# Substitutions in a nanobody against an HPt domain-containing protein

The target was an HPt domain-containing protein from Chitinophaga: MNHEPVFEFSEHFDGEFLRQLFDGNLEHVIALFEDLYQTIPELLRAIRDDMASADWINAATKVHQLKSTVKFILKSNHPEELRRMEHQLYHIIQPLPLSDTPTISREASNIIADFHRIHLEILAARQFVLAEINRMRIYLSHPQRRH

The starting nanobody, numbered sequentially along its chain, was: QVQLVESGGGLVQAGGSLRLSCAVSGRGLLFRPMGWFRQAPGKEREFVAGISYAGGYTYVADSAKGRFTISRDNAKNSVYLQMDSLKPEDTALYYCAAGNFVAILRAQFPSDFDYWGQGTQVTVSS

In silico complex, binder last:
Amino acid sequence: MNHEPVFEFSEHFDGEFLRQLFDGNLEHVIALFEDLYQTIPELLRAIRDDMASADWINAATKVHQLKSTVKFILKSNHPEELRRMEHQLYHIIQPLPLSDTPTISREASNIIADFHRIHLEILAARQFVLAEINRMRIYLSHPQRRH
Amino acid sequence: QVQLVESGGGLVQAGGSLRLSCAVSGRGLLFRPMGWFRQAPGKEREFVAGISYAGGYTYVADSAKGRFTISRDNAKNSVYLQMDSLKPEDTALYYCAAGNFVAILRAQFPSDFDYWGQGTQVTVSS
């Protein structure tokens, strides 16, 4: 007896984790992925704005949130990079002698440059989320696959 | 400092309705999934409903399906629980909580919720 094949998540995702978490209900995965697709650019832009206004505390808080968002969806090393960045941001908000201003500026510039690279990489990876939504919708277009 | 403040609880007759609100302050919570829990005397804390940041994904526990609706207004930094067709068994202290992305999918894991309000009492009389 032949069965319709089980939906297989692409290599960019932890398919076993997602399958177990949603108990195979792809409609729920689609809804969550659409929510994350909308959320990621908003969060990235908010971090960029915080850094541009030197609001390091709020930037660190949002970097923590971005780390959590990426960690549960994508197979990448971005969560570790974001964890390190979060720690760097807390480091530059520690009280420093007033005469040490040039050192703070260099550290901040390095963090901003690192974030700019990560920002572009995450936006590129975000397209895998959109592609996966489409793959799931095509799979579900067969009437016997819907919940 | 991050703060969650629930309101809208009270005494209501069975069959009635209440709308709970959760005011979120502290900028660190703006992009987080949110949930409602409840705890009746002598029982463990129970997940009631969860909502994603953009509001596209919601989950409501089986005991409340068809009766409770979770929503959020990010412009007002608020989360709501509309409770209809209330029963005496809904009597409990209701908590708002902020979690990570997966917390709203697995109600049995309160440890995935990092921030909690102090709760608002709902009492449903027969």
């Amino acid at each position: 007896m032949n069965h319709e094949p089980v939906f297989e998540f692409s290599e960019h995702f932890d398919g076993e984790f997602l399958r177990q978490l949603f108990d195979g209900n792809l409609e729920h995965v689609i809804a969550l992925f659409e929510d994350l697709y909308q959320t990621i650019p908003e969060l990235l832009r908010a971090i960029r704005d915080d850094m541009a206004s030197a609001d390091w505390i709020n930037a660190a808080t949002k970097v923590h949130q971005l780390k959590s968002t990426v960690k549960f969806i994508l197979k990448s090393n971005h969560p570790e990079e974001l964890r390190r960045m979060e720690h760097q941001l807390y480091h530059i908000i520690q009280p420093l002698p007033l005469s040490d201003t040039p050192t703070i500026s260099r550290e901040a510039s390095n963090i901003i440059a690192d974030f700019h690279r990560i920002h572009l990489e995450i936006l590129a990876a975000r397209q895998f989320v959109l592609a996966e939504i489409n793959r799931m919708r095509i799979y579900l277009s067969h009437p016997q696959r819907r919940h | 400092q991050v703060q969650l403040v629930e309101s809208g609880g009270g005494l209501v007759q069975a069959g009635g309705s209440l709308r709970l609100s959760c005011a979120v302050s502290g900028r660190g919570l703006l992009f987080r999934p949110m949930g409602w829990f409840r705890q009746a005397p002598g029982k463990e804390r129970e997940f009631v409903a969860g909502i994603s940041y953009a509001g596209g994904y919601t989950y409501v526990a089986d005991s409340a399906k068809g009766r409770f609706t979770i929503s959020r207004d990010n412009a007002k930094n608020s989360v709501y629980l509309q409770m209809d067709s209330l029963k005496p068994e809904d009597t409990a202290l209701y908590y708002c909580a902020a979690g990570n992305f997966v917390a709203i999918l697995r109600a049995q894991f309160p440890s995935d919720f990092d921030y909690w309000g102090q709760g608002t009492q709902v009492t449903v009389s027969s």

All structures and outcomes described here were predicted by computation, and none was measured in an experiment.

## CDR2 and CDR3

The first mutant carried G56->K in the binder's CDR2 and gave a predicted gain. G56 had made a backbone hydrogen bond to target D35. Lysine kept that bond and added packing against target E34 and D35, and its positive charge probably suited these acidic neighbours. This mutant became the working design.

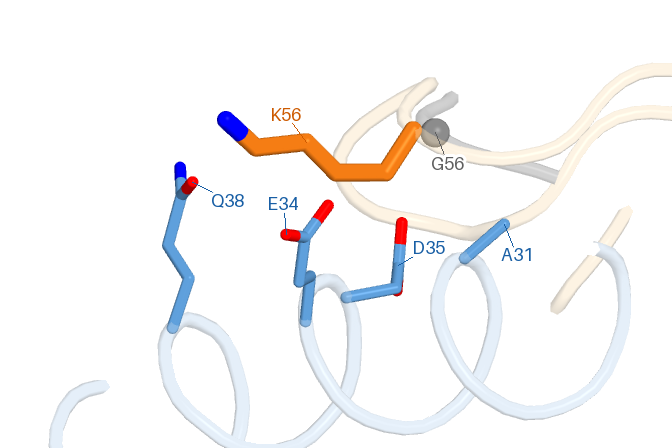
G56->K is shown beside target A31, E34, D35 and Q38, with the old side chain gray, the new one orange and the target's residues blue. Here and below, any dashes link polar atoms that lie close in one sampled model; the text counts only contacts that most of the models share.

In CDR3, F101->D brought a predicted loss. The phenylalanine had rested against target L32, L36, T69 and F72, a mostly nonpolar patch. Aspartate instead hydrogen-bonded to target H64, and binder L105 lost contact with target F22. The polar bond apparently could not replace the burial of an aromatic ring, and F101 was kept.

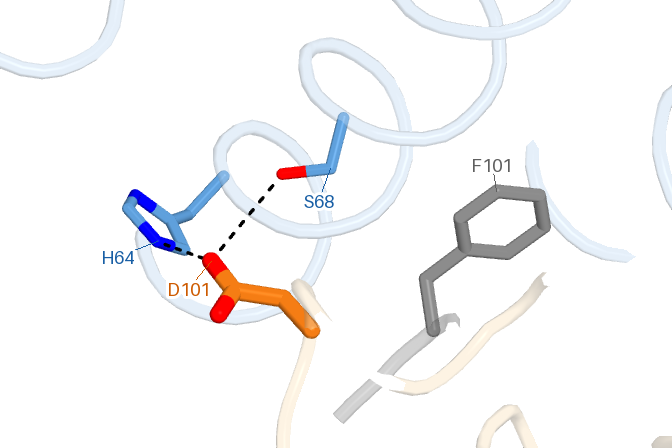
F101->D is shown near target H64 and S68, with the old binder laid onto the new pose.

The paired CDR2 substitutions S52->N and Y53->R produced a large predicted loss. S52 had hydrogen-bonded to target D35, while Y53 had lain against target T39 and hydrogen-bonded to target E42. The mutant could not be placed reliably on the target, so its contacts were unknown, and neither substitution could be blamed alone.

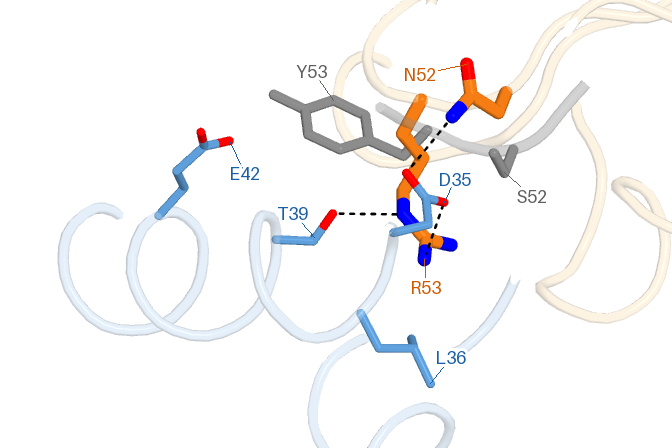
S52->N and Y53->R are shown with target D35, L36, T39 and E42.

A predicted loss followed G55->D. The glycine's backbone hydrogen bond to target D35 disappeared, and the aspartate only grazed that residue. In CDR1, the backbone bond to target Q65 shifted from binder G28 to F31. Repulsion between carboxylates was a plausible cause, as was the loss of glycine's backbone freedom.

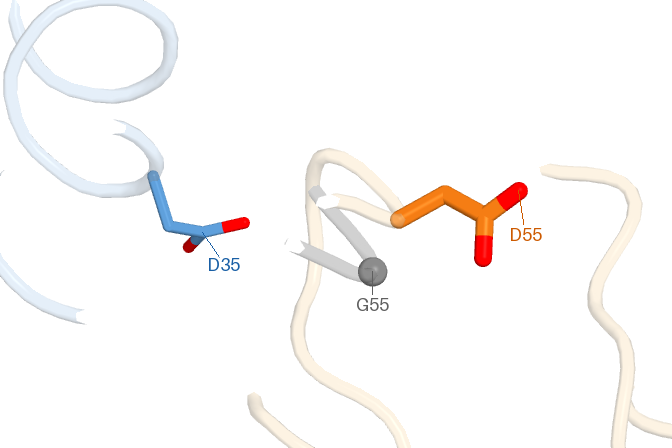
G55->D is shown beside target D35.

At the same position, G55->E gave a large predicted loss. Glutamate also gave up the backbone bond to target D35 and found no lasting contact of its own. Both acids therefore seemed unsuited to this site, although they could not reveal whether the problem was negative charge or any side chain at all.

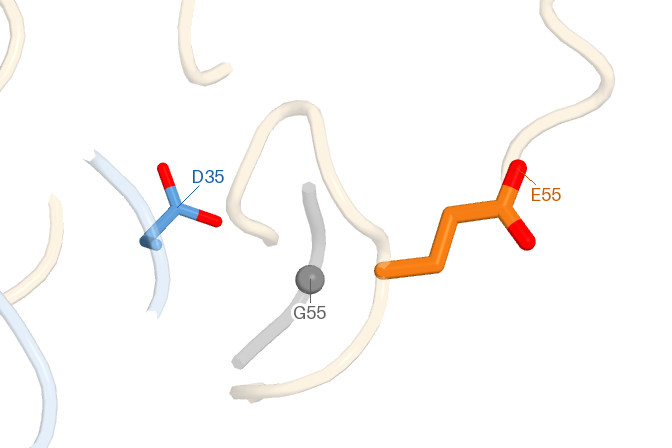
G55->E is shown next to target D35.

With S52->D, the predicted loss was large. Serine had packed against target D35 and hydrogen-bonded to it, whereas the mutant had no dependable bound arrangement. A hydroxyl can donate a hydrogen bond to a carboxylate, but a charged aspartate cannot, so the substitution probably turned attraction into repulsion.

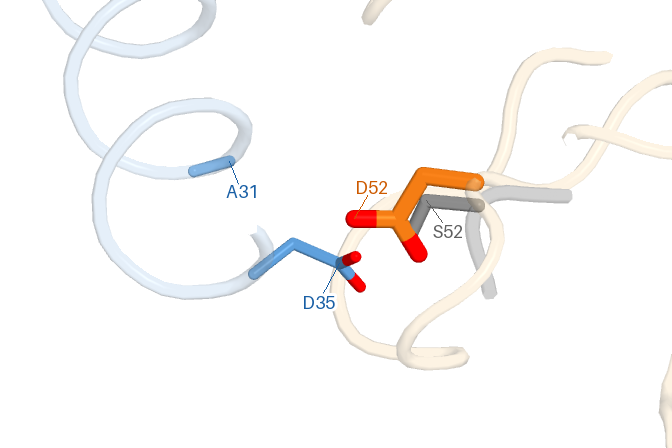
S52->D is shown near target A31 and D35, with the mutant laid onto the earlier design's pose.

The CDR3 substitution R106->W led to a large predicted loss. Arginine had only brushed target L21. Tryptophan packed against target L21 and F72, but binder V102 lost its own contact with that phenylalanine. The bulky ring may have disturbed the loop's existing fit, outweighing the packing it added.

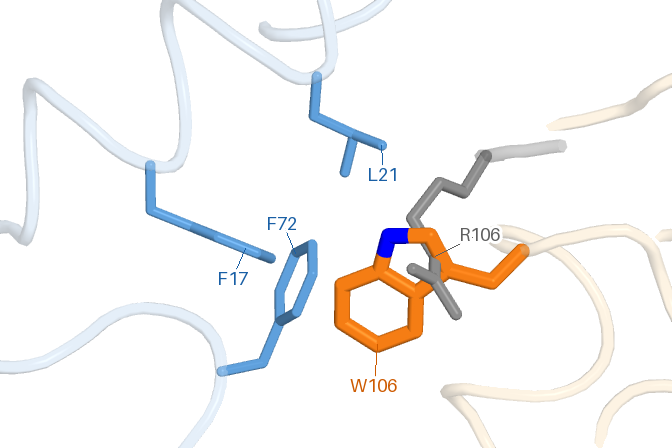
R106->W is shown with target F17, L21 and F72.

Combining Y57->E in CDR2 with R106->L in CDR3 resulted in a large predicted loss. Y57 had lain against target H28 and A31, and R106 had made slight contact with target L21. No trustworthy placement emerged for the mutant. Trading a ring for an acid near target D35 may have been costly, but the two effects were not separated.

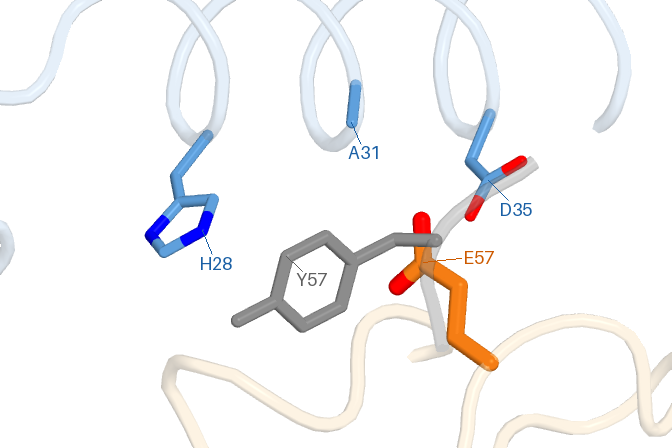
Y57->E is shown with target H28, A31 and D35.

Replacing two CDR2 tyrosines, through Y53->Q and Y57->H, also caused a large predicted loss. Between them, the tyrosines had engaged target H28, A31, T39 and E42. The smaller replacements perhaps covered this surface less well, though the modelled complex was too uncertain to show it.

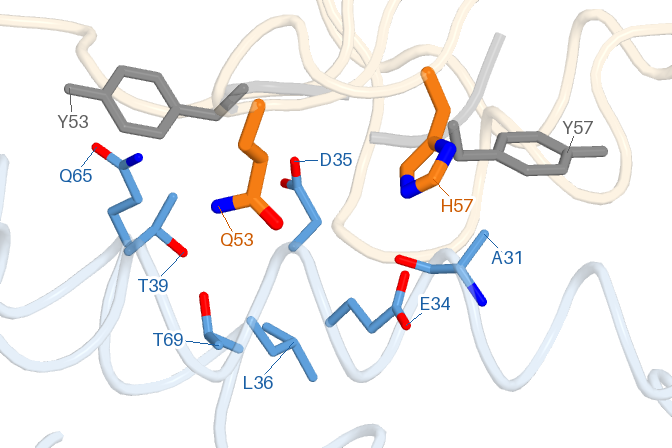
Y53->Q and Y57->H are shown amid target residues including A31, E34, D35 and T39.

The mutant carrying Y57->F and R106->I showed a predicted loss. Phenylalanine preserved the tyrosine's packing against target H28 and A31, and isoleucine sat more fully against target L21 than arginine had. The backbone bond to target Q65 again moved from binder G28 to F31. These contacts did not explain the loss, and the working design still carried only G56->K.

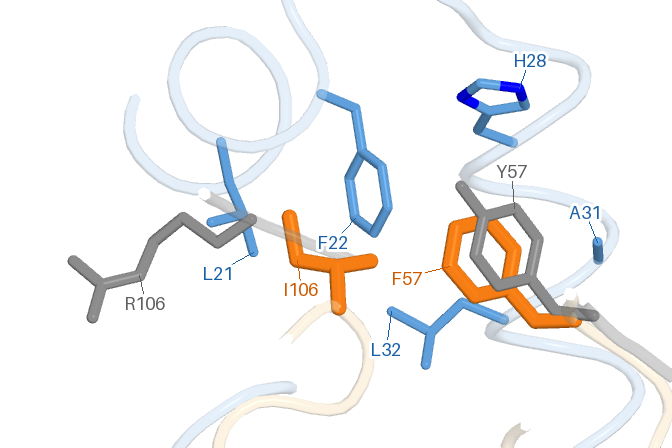
Y57->F and R106->I are shown with target L21, F22, H28, A31 and L32.

## CDR1 and CDR2

In CDR1, R27->T yielded a predicted loss. In the working design, R27 had formed a salt bridge with target D55. Threonine hydrogen-bonded to target N58 instead, and binder G28 lost its backbone bond to target Q65. Arginine's reach and charge probably helped to hold this end of the loop in place.

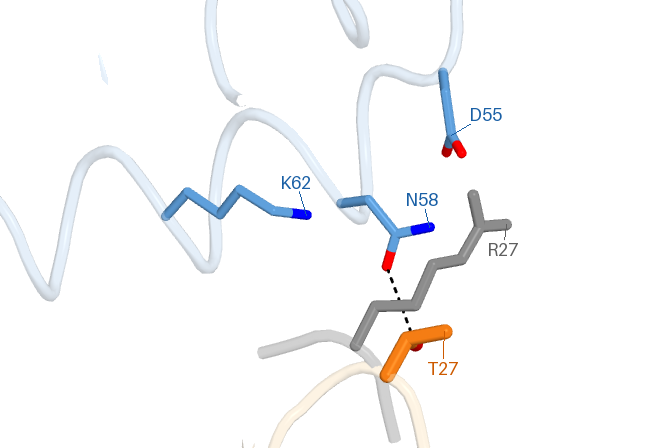
R27->T is shown with target D55, N58 and K62.

Together, L29->I in CDR1 and Y53->K in CDR2 gave a large predicted loss. L29 had scarcely reached target Q65, whereas Y53 had engaged target T39 and E42. The mutant's position on the target was unresolved. Every mutant lacking Y53 had fared this way, which suggested that the tyrosine mattered, although each had carried a second substitution.

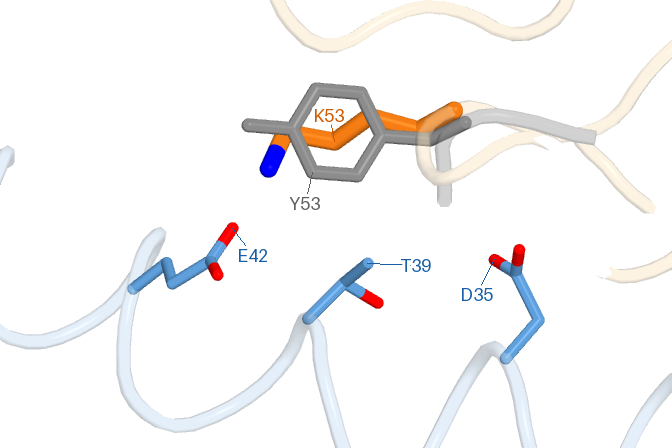
Y53->K is shown with target D35, T39 and E42.

Pairing R32->Y in CDR1 with S52->T in CDR2 produced a predicted gain. R32 had only skimmed target Q65, but tyrosine packed against target T61 and Q65 and hydrogen-bonded to the T61 backbone. T52 retained serine's packing and hydrogen bond with target D35. CDR1 also exchanged the backbone bond from G28 to target Q65 for new ones: R27 to target K62, G28 to target N58, and F31 to target Q65. The new contacts clustered in CDR1, but neither substitution was tested alone. Both joined K56 in the working design.

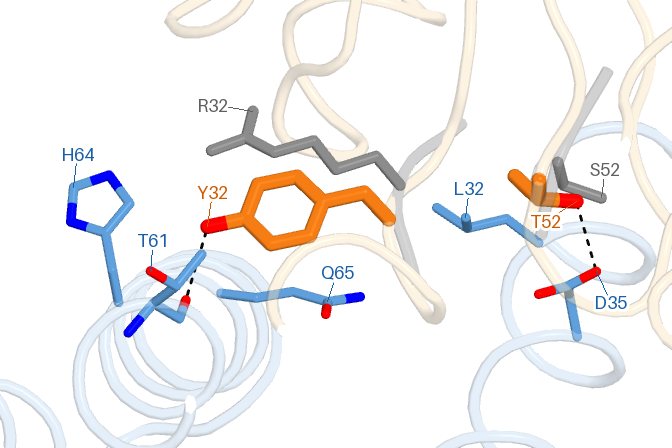
R32->Y and S52->T are shown with target L32, D35, T61, H64 and Q65.

On this background, L30->D registered a predicted loss. Leucine had made no stable contact with the target, and aspartate only grazed target K62. Binder R27 gained packing against target N58 but lost its backbone bond to target K62, while binder Y32 lost both its bond and its packing with target T61. L30 may thus have supported the shape of CDR1 indirectly.

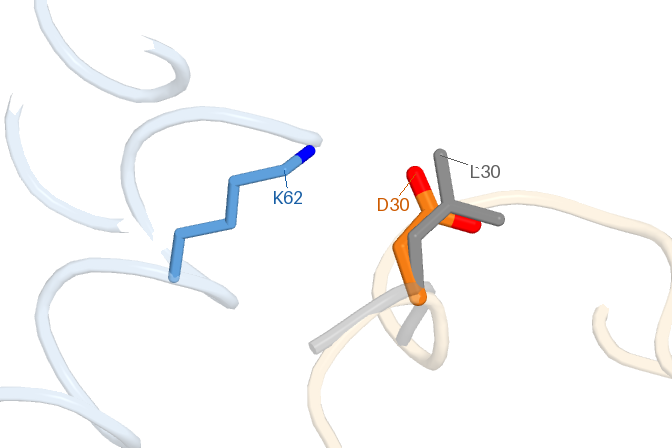
L30->D is shown beside target K62.

## CDR3 and its neighbouring loops

A large predicted loss came from combining G28->T in CDR1 with F101->D in CDR3. G28 had made a backbone bond to target N58, and F101 had rested on target L32 and T69. The mutant adopted no convincing bound position. F101->D had already been unfavourable alone, so it probably contributed, but the effect of G28->T remained unknown.

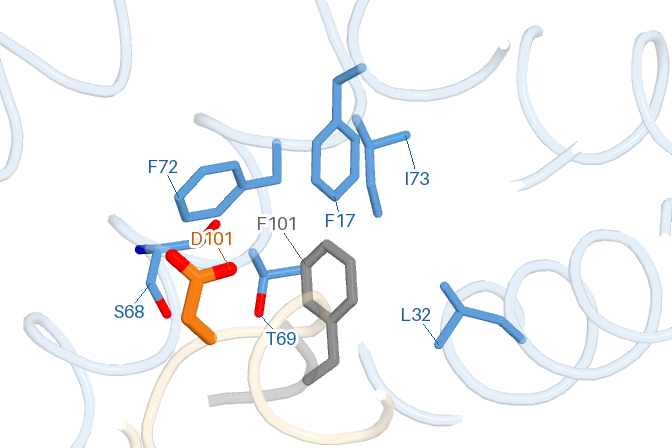
F101->D is shown near target F17, L32, T69 and F72, with the mutant laid onto the earlier design's pose.

Tested by itself, R106->I gave a predicted loss. Arginine now packed against target L21 in the working design, and isoleucine did the same, while binder F31 lost its backbone bond to target Q65. The local contacts offered no clear explanation. Every mutant with a hydrophobic replacement here had lost ground, suggesting a role for arginine's charge or flexibility.

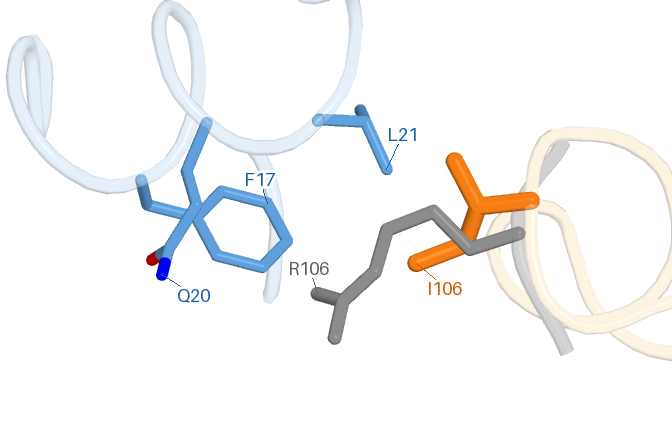
R106->I is shown with target F17, Q20 and L21.

The reversion T52->S, combined with A103->I in CDR3, brought a large predicted loss. Serine kept threonine's contacts with target D35, and neither residue at binder position 103 touched the target consistently. In CDR1, R27 gained packing against target N58, but hydrogen bonds were lost from R27 to target K62, G28 to target N58, and Y32 to target T61. Either substitution might have altered how the loops sat, and neither was kept.

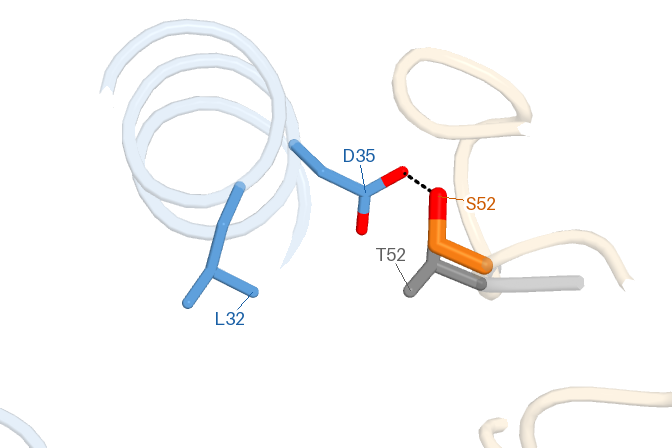
T52->S is shown with target L32 and D35.

## The interface as a whole

The best design carried R32->Y, S52->T and G56->K. It represented a large predicted gain over the start, and its interface was modelled with moderate confidence.

Its sequence was: QVQLVESGGGLVQAGGSLRLSCAVSGRGLLFYPMGWFRQAPGKEREFVAGITYAGKYTYVADSAKGRFTISRDNAKNSVYLQMDSLKPEDTALYYCAAGNFVAILRAQFPSDFDYWGQGTQVTVSS

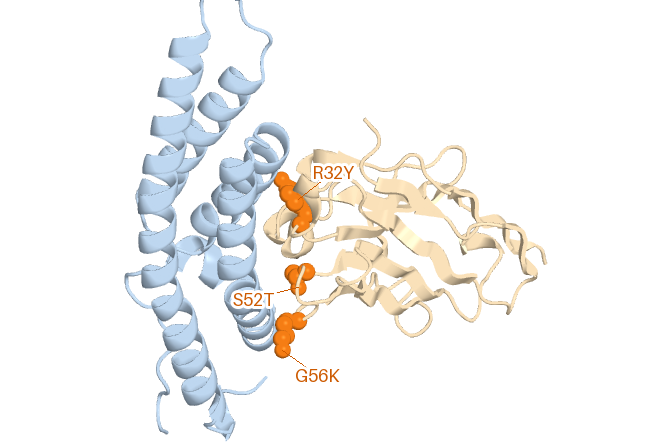
The final complex is shown with the target pale blue, the binder pale orange and the side chains introduced by R32->Y, S52->T and G56->K as orange spheres.

The predictions favoured a CDR2 organised around target D35, with a small hydroxyl side chain at binder position 52 and backbone hydrogen bonds from A54, G55 and K56. Glycine suited position 55, and lysine suited position 56 beside target E34. Tyrosines were retained on either side, Y53 against target T39 and E42, and Y57 against target H28 and A31.

In CDR1, the favoured arrangement had a long, positive R27 reaching target D50 and D55, an aromatic F31 against target L43 and A46, and Y32 supplying both a ring and a hydrogen bond at target T61. In CDR3, nonpolar F101, V102 and L105 covered the patch around target F17, L32 and F72, while arginine remained preferable at binder position 106.

The predictions argued against acids at binder positions 30, 52, 55 and 101, against hydrophobic replacements for R106 and, less directly, against removing Y53. They favoured new contacts that left the existing packing and the hydrogen bonds to target D35 intact.